A binder at this site on a STAS/SEC14 domain-containing protein faces a mixed chemical problem: a greasy helical surface lies beside a strand offering backbone hydrogen bonds, with charged side chains around the rim. The structures and binding outcomes described here were all computed rather than measured.

Target sequence: MIALIEGLPPGTLGFRAHGQVTAEDYENIVVPDVEAAFALNRKLRLLYVTADDFTGFDPGAMWDDAKLSLRHFSGWDRVALVTDVVWLRGTAMAFSFAIPAQFRLFHGADIEEATRWITAP

Starting nanobody: QVQLQESGGGLVQAGGSLRLSCAASGRTDNLYTMGWFRQAPGKEREFVAAVLWSSGITYYADSVKGRFTISRDNAKNTVFLQMNSLKPEDTAVYYCAGTVVLPRRGSLEMRSYWGKGTQVTVSS

Computed backbone of the complex, before any changes:
């Protein structure tokens, strides 16, 4: 399940992941919001947060995330991933080179710092 | 500042082999991952292979598993891609890429660097 993070400035999108994130979550929530935002902005910033009940992604969700990210390869300005999930932190460090963005990885306790960084001029 | 320089591309017949090299220079002390992407004309850039710098763990795209081998020489800051059993669909510009991981207050910053690419052409 994906919830939107409200209160972010234009050009900044926020998603909070709960439980298992599915391909339907990406197709119905993430992809439409990202595509709509790219229609209005050349570059986007992304705040992505895993909630305490987060358990992972189904294979379809991972494939949809990869396709969306690569479709807009040069469209990402800043990406903040906020998670305490060890395997997700490791995956982000290993594959961050796939996207030419400023990419930062935060623990859950540092979500206020992540929000300040993602919204800073 | 990390600079990446690819070499070893060229023209080869289907079924043949090539070995690509990518040398990293500059501030390489925080290298975390090095790897390869490719882009064929009219197609999106796609992942090929990566290696974690310290552990040596490797990753491959399904389309190249069993045919391509990534390796590294940490002393020379160089990554290699051995490409065997080449097919015409492997024709692309091959890009070396790398990630450094930098500690920051309250976060880790990942920075990516890319080479200029080397052409691989596989004739049928």
């Amino acid at each position: 399940m994906i919830a939107l993070i409200e209160g972010l400035p234009p050009g900044t999108l926020g998603f909070r992941a709960h439980g298992q994130v599915t391909a339907e979550d990406y197709e119905n929530i993430v992809v439409p919001d990202v595509e709509a935002a790219f229609a209005l902005n050349r570059k986007l910033r992304l705040l992505y947060v895993t909630a305490d009940d987060f358990t992972g992604f189904d294979p379809g969700a991972m494939w949809d995330d990869a396709k969306l990210s690569l479709r807009h390869f040069s469209g990402w300005d800043r990406v903040a991933l906020v998670t305490d999930v060890v395997w997700l932190r490791g995956t982000a460090m290993a594959f961050s080179f796939a996207i030419p963005a400023q990419f930062r990885l935060f623990h859950g306790a540092d979500i206020e710092e992540a929000t300040r960084w993602i919204t800073a001029p | 500042q990390v600079q990446l320089q690819e070499s070893g591309g060229g023209l080869v017949q289907a079924g043949g082999s090539l070995r690509l090299s990518c040398a990293a220079s500059g501030r390489t002390d925080n290298l975390y991952t090095m790897g390869w992407f490719r882009q064929a004309p009219g197609k999106e850039r796609e992942f090929v292979a990566a290696v974690l710098w310290s552990s040596g763990i490797t990753y491959y795209a399904d389309s190249v598993k069993g045919r391509f081998t990534i390796s590294r020489d940490n002393a020379k800051n160089t990554v290699f891609l051995q490409m065997n059993s080449l097919k015409p669909e492997d024709t692309a510009v091959y890009y070396c890429a790398g990630t450094v991981v930098l500690p920051r207050r309250g976060s880790l910053e990942m920075r990516s660097y890319w080479g200029k690419g080397t052409q691989v052409t596989v004739s049928s």

Numbering runs sequentially along each chain, without an antibody scheme, and edits always refer to the binder. At the start, its CDRs and framework surrounded target Met93 through Ala98, while CDR3 ran along target Phe103 through Phe106.

## Candidate 1: G106I

Binder Gly106, in CDR3, only grazed target Leu105, Phe106 and Asp110. The takeaway for G106I was that predicted binding held steady. Isoleucine reached target Asp110 and Glu113, but hydrocarbon presumably had little to offer two carboxylates. The working design stayed unchanged.

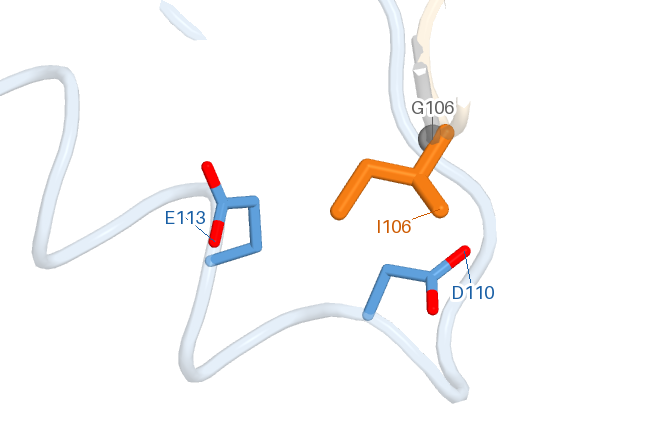
G106I near target Asp110 and Glu113, with the old side chain gray, the new one orange and target residues blue. Each close-up shows one of several predicted models, with close polar atoms joined by dashes; only those that persist from model to model count as bonds in the text.

## Candidate 2: T33Y and G98F

Binder Thr33, in CDR1, hydrogen-bonded to the backbone of target Ala94 and packed against Ala94 and Phe97, which CDR3's Gly98 brushed. Were these edits adopted, the target would be expected to be held far more weakly. No reliable pose emerged, perhaps because two added rings crowded the helix, and the pair was dropped.

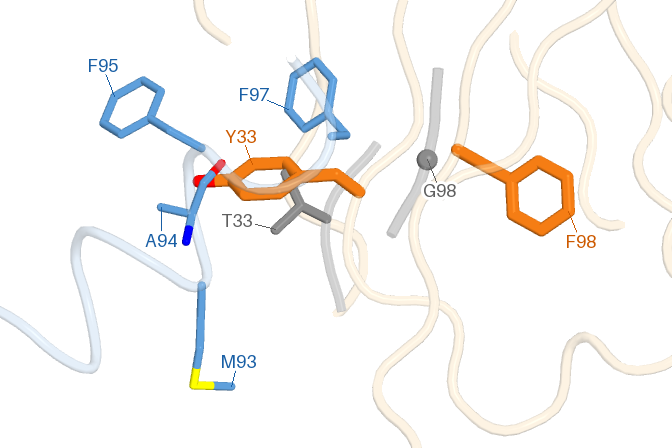
T33Y and G98F with target Met93, Ala94, Phe95 and Phe97.

## Candidate 3: M110L

Binder Met110, in CDR3, nestled among target Ala92, Met93, Ser96, Phe103 and Leu105, pairing its backbone with Phe103. In silico, M110L left affinity essentially unaltered. Leucine reproduced all those contacts, suggesting that either aliphatic side chain suited the hollow. The working design kept methionine.

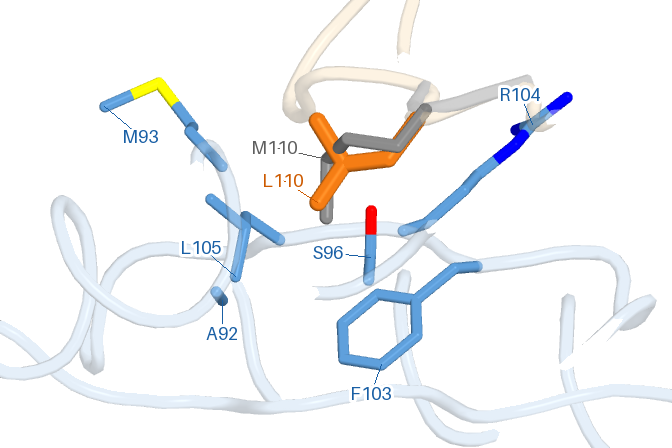
M110L among target Ala92, Met93, Ser96, Phe103, Arg104 and Leu105.

## Candidate 4: T99V

Binder Thr99, in CDR3, hydrogen-bonded to the backbone of target Phe97. The prediction placed T99V above the working design, and it was carried forward. Valine gave up that bond and packed on Phe97 instead, while framework contacts with target Phe73 fell away. Replacing a hydroxyl with a methyl probably suited these aromatic surroundings.

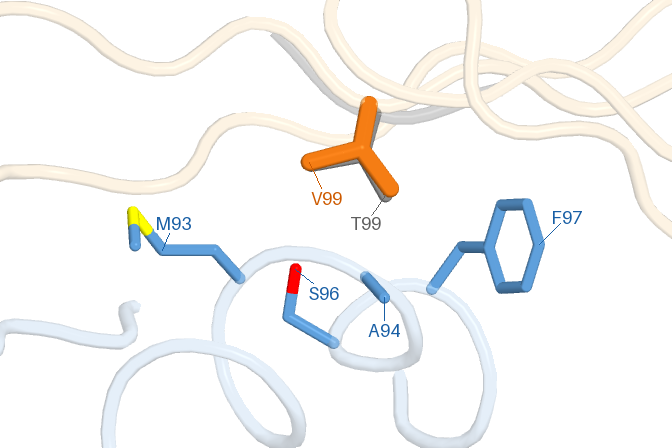
T99V beside target Met93, Ala94, Ser96 and Phe97.

## Candidate 5: G98A, G106H and M110L

In CDR3, Gly98 skimmed target Phe97, Gly106 lay lightly against the target's strand and Asp110, and Met110 filled the hollow. The computed outcome for engagement of the target was an improvement, and all three edits entered the working design.

Binder Ala98 and Leu110 kept their predecessors' contacts, whereas His106 hydrogen-bonded to target Asp110 and packed on Glu113. Binder Thr33 also gained a bond to the backbone of target Met93. Histidine's polar contact was a plausible contributor, though it was never tested alone.

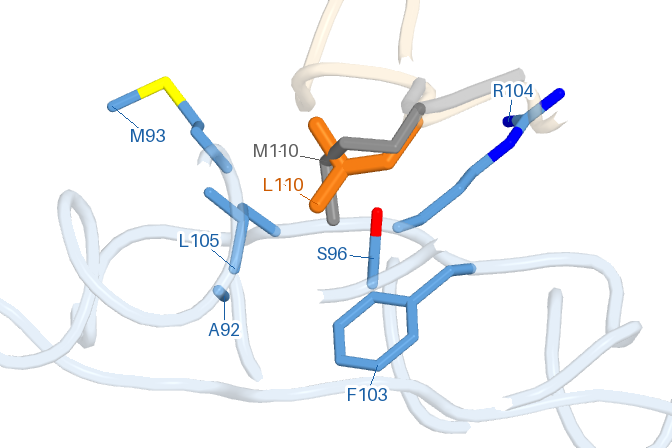
M110L with target Ala92, Met93, Ser96, Phe103, Arg104 and Leu105.

## Candidate 6: G35I and L52N

CDR1's Gly35 lay at the edge of contact with target Phe97, and CDR2's Leu52 rested on target Ala94. With both edits applied, modelled binding was sharply reduced, so neither was kept. Isoleucine reached Phe97, but asparagine found no steady partner, and binder Thr33 lost both backbone bonds. Added bulk or lost hydrophobic cover could have unseated CDR1.

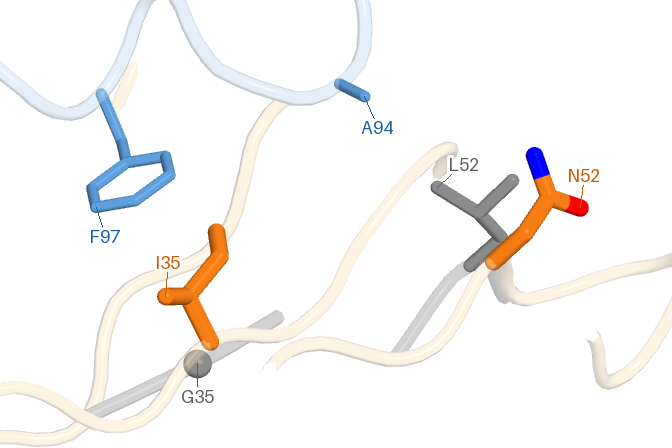
G35I and L52N beside target Ala94 and Phe97.

## Candidate 7: Y32A, M34Q and A98I

CDR1's Tyr32 covered target Met93 and Ala94, while binder Met34 and Ala98 scarcely met target Phe97. Here the prediction was that binding deteriorated badly, and the set was discarded. Binder Ala32 only grazed Met93, Gln34 lost contact and Ile98 gained nothing. Removing the ring may have uncovered the helix, and glutamine may have disturbed the nanobody's core, where this methionine usually points.

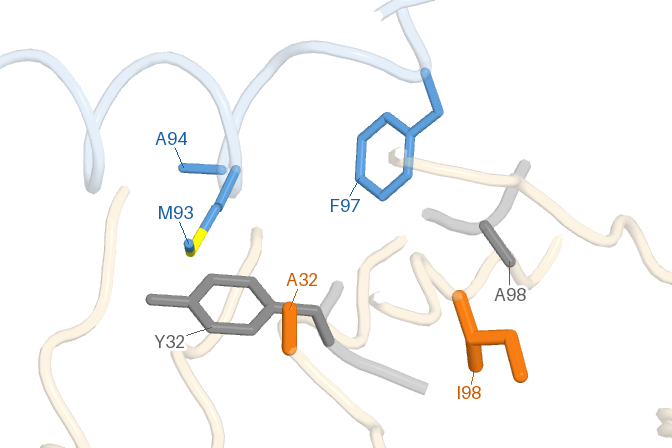
Y32A and A98I with target Met93, Ala94 and Phe97.

## Candidate 8: A98G, L102I and S107F

Within CDR3, Ala98 brushed target Phe97, Leu102 had no steady partner, and Ser107 lay against target Arg104 and Phe106. With these edits, the target would be held about equally tightly, by prediction. Phenylalanine kept serine's partners, and the other two positions stayed peripheral. Binder Glu109 lost its salt bridge to target Arg104, but binder Arg104 also left that like charge, so the effects may have cancelled. Nothing was adopted.

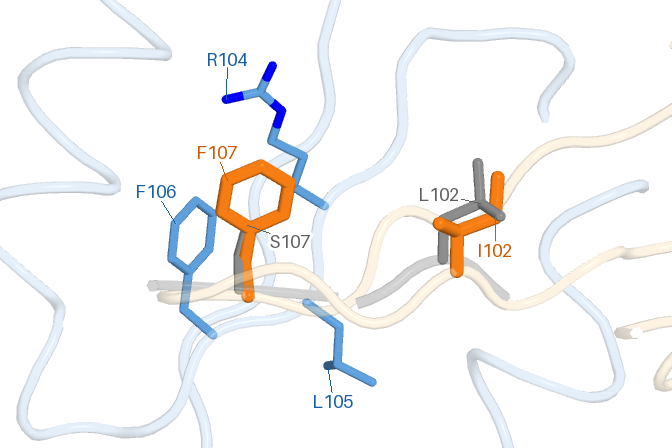
S107F and L102I with target Arg104, Leu105 and Phe106.

## Candidate 9: S107P

Binder Ser107 packed on target Arg104 and Phe106, just before CDR3's backbone pairing with the strand. In silico, S107P lowered affinity steeply and was rejected. Proline retained both partners, but neighbouring binder His106 lost target Asp110 and Glu113. Proline's constrained backbone probably bent the loop unfavourably, and a new salt bridge from binder Glu44 to target Arg71 did not compensate.

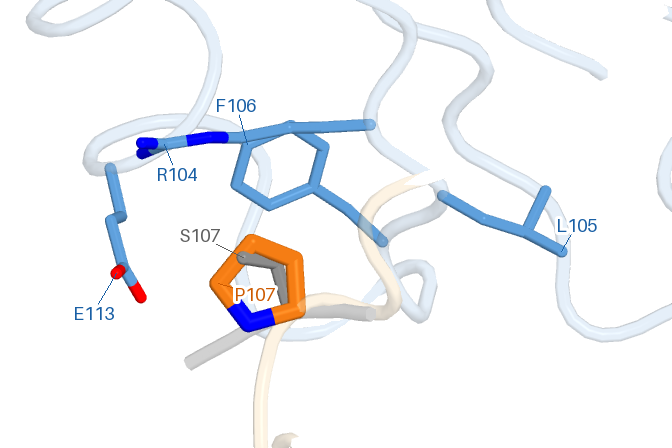
S107P near target Arg104, Leu105, Phe106 and Glu113.

## Candidate 10: G35D, R104E and L110N

Binder Gly35 bordered target Phe97, binder Arg104 sat near the target's own Arg104, and binder Leu110 occupied the hollow. Modelling put this candidate far below the working design, which stood. It yielded no trustworthy pose. Any benefit from the charge reversal may have been swamped by placing aspartate and asparagine in hydrophobic surroundings.

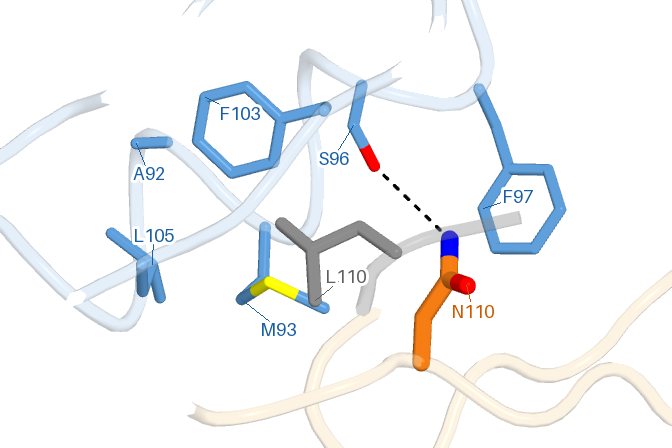
L110N among target Ala92, Met93, Ser96, Phe97, Phe103 and Leu105.

## Candidate 11: A97M and S107N

In CDR3, Ala97 packed on target Phe97, and Ser107 on target Arg104 and Phe106. The predicted outcome was a heavy loss, and both edits were left behind. The new residues kept those partners, but binder Thr33 lost its backbone bonds while binder Phe37 gained target Leu70 and Phe73. That suggested a shifted nanobody, possibly pushed by the longer methionine.

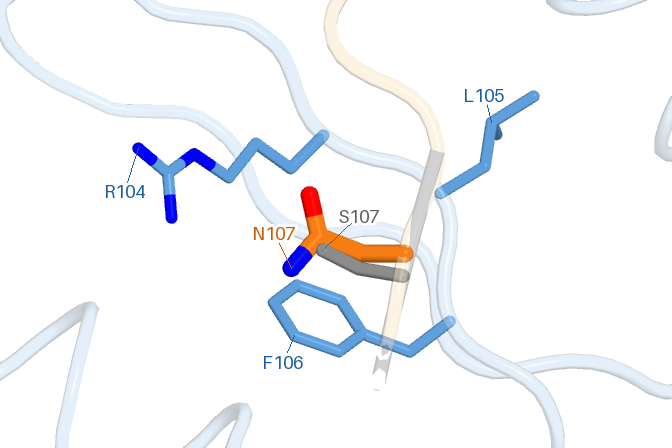
S107N against target Arg104, Leu105 and Phe106.

## Candidate 12: T33R, A50G and R104Y

Binder Thr33 bonded to the backbone of target Met93 and Ala94, CDR2's Ala50 skimmed target Phe95 and Phe97, and binder Arg104 faced its target namesake. With these applied, computed binding was greatly reduced, and none was retained. The complex could not be placed confidently. As in candidate 2, a large residue had replaced Thr33, hinting at limited room, although both candidates carried other edits.

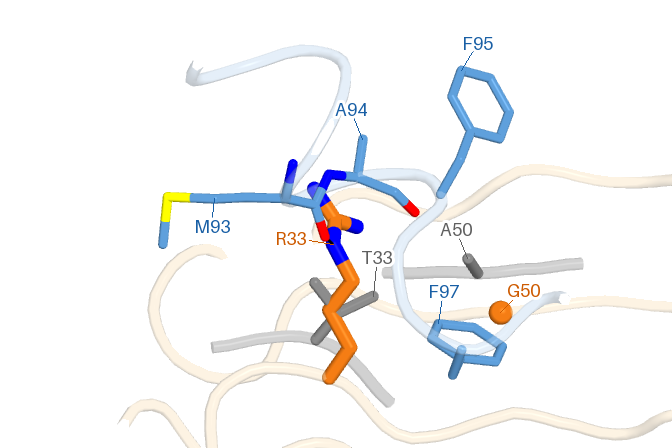
T33R and A50G with target Met93, Ala94, Phe95 and Phe97.

## Candidate 13: A98G and S107F

Binder Ala98 made only glancing contact with target Phe97, and Ser107 touched target Arg104 and Phe106. The takeaway was that modelled binding stayed about the same, as did the working design. Contacts changed just as in candidate 8, implying that L102I had mattered little there.

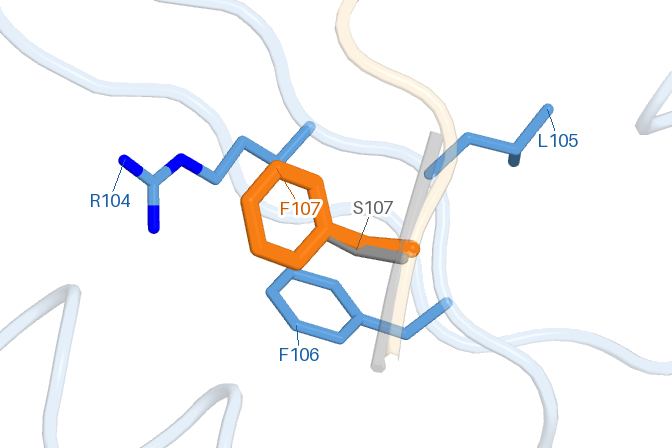
S107F beside target Arg104, Leu105 and Phe106.

## Candidate 14: V101I, S107Y and L110Y

In CDR3, Val101 packed on target Met93, Ser107 rested on the strand and Leu110 sat in the hollow. Had these been adopted, the predicted hold on the target would have been much weaker. Binder Tyr107 hydrogen-bonded to target Arg104, but Ile101 lost Met93, and Tyr110 lost Ala92, Ser96 and Leu105. Binder Thr33's backbone bonds also vanished. Tyrosine may have been too bulky for the hollow, and the set was dropped.

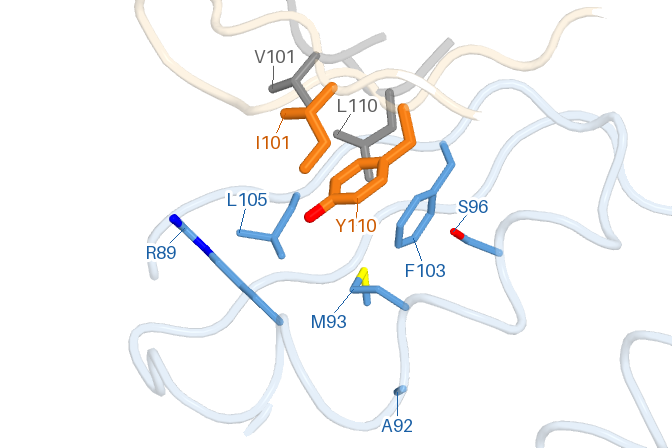
L110Y and V101I with target Arg89, Ala92, Met93, Ser96, Phe103 and Leu105.

## Candidate 15: A50N, Y59N and S107W

In CDR2, Ala50 grazed target Phe95 and Phe97 and Tyr59 packed on Phe95, while CDR3's Ser107 met target Arg104 and Phe106. In silico, the trio barely altered affinity and was not taken up. Both asparagines touched Phe95, and tryptophan extended to target Glu113. Binder Asn50 bonded to the backbone of target Ala94, perhaps making up for the two bonds that binder Thr33 lost.

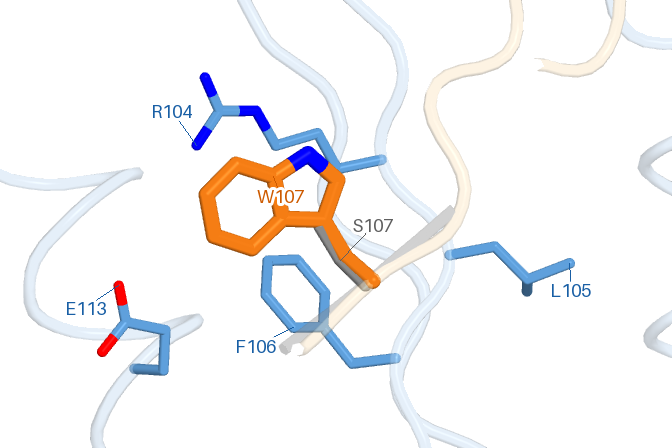
S107W with target Arg104, Leu105, Phe106 and Glu113.

## Candidate 16: Y59M, S107T and L108R

Binder Tyr59 leaned on target Phe95, Ser107 lay on the strand, and CDR3's Leu108 both packed and paired backbones with target Leu105. The calculation placed this candidate far beneath the working design, and it was set aside. Without a dependable pose the cause stayed uncertain, though arginine seemed a poor match for Leu105.

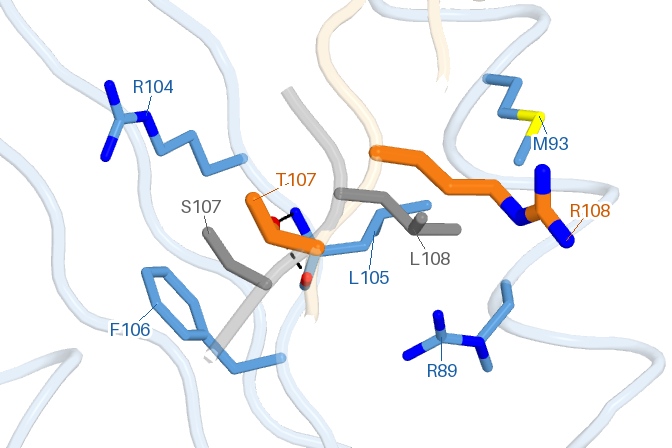
L108R and S107T near target Arg89, Met93, Arg104, Leu105 and Phe106.

## Candidate 17: H106R and S107F

Binder His106 hydrogen-bonded to target Asp110 and touched Glu113, with Ser107 against target Arg104 and Phe106. The predicted outcome was an improvement, and both edits were kept.

Arginine formed salt bridges with both carboxylates, and phenylalanine retained serine's partners. Binder Glu44 bridged to target Arg71 and binder Trp114 bonded to the backbone of target Phe97, while both charge contacts with target Arg104 disappeared. Since earlier candidates carrying S107F had come out level, arginine was the likelier contributor, though it was not isolated.

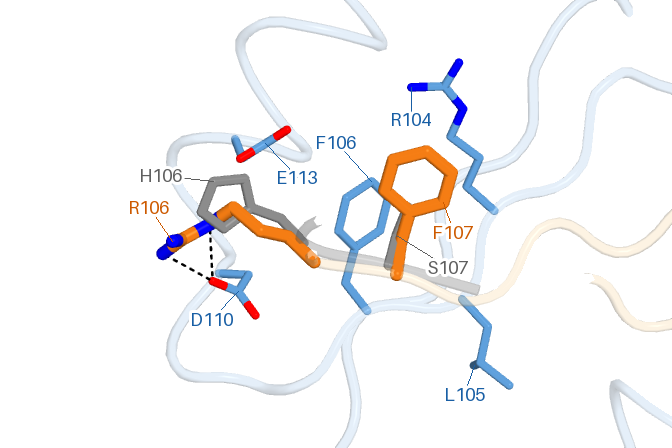
H106R and S107F with target Arg104, Leu105, Phe106, Asp110 and Glu113.

## What the predictions favor

Candidate 17 was the best overall, carrying G98A, T99V, G106R, S107F and M110L. It had a confidently modelled interface and was predicted to bind far better than the start.

Final nanobody: QVQLQESGGGLVQAGGSLRLSCAASGRTDNLYTMGWFRQAPGKEREFVAAVLWSSGITYYADSVKGRFTISRDNAKNTVFLQMNSLKPEDTAVYYCAAVVVLPRRRFLELRSYWGKGTQVTVSS

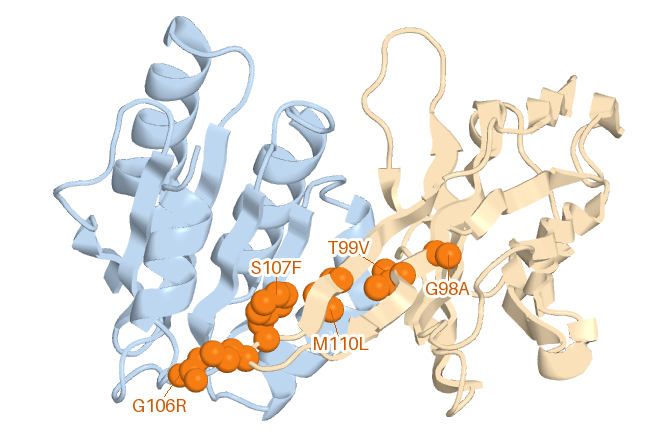
The final complex, with the target pale blue, the binder pale orange and the changed side chains as orange spheres.

The predictions favor close hydrophobic packing around target Phe97, from binder Phe37, Ala97, Val99 and Trp114, with Thr33 bonding to the helix backbone and Tyr32, Leu52 and Val101 covering target Met93 and Ala94. They favor backbone pairing with the strand through binder positions 108 and 110, with leucine at the former and leucine or methionine at the latter. Binder position 106 appears to want a hydrogen-bond donor, preferably cationic, facing target Asp110 and Glu113, while 107 accepts serine or a large aromatic.

The clearest thing to avoid is proline at binder position 107. Combined edits also argue, less certainly, against bulk at 33, 35 or 97, stripping the ring from 32, charge at 35 or 108, and asparagine or tyrosine at 110.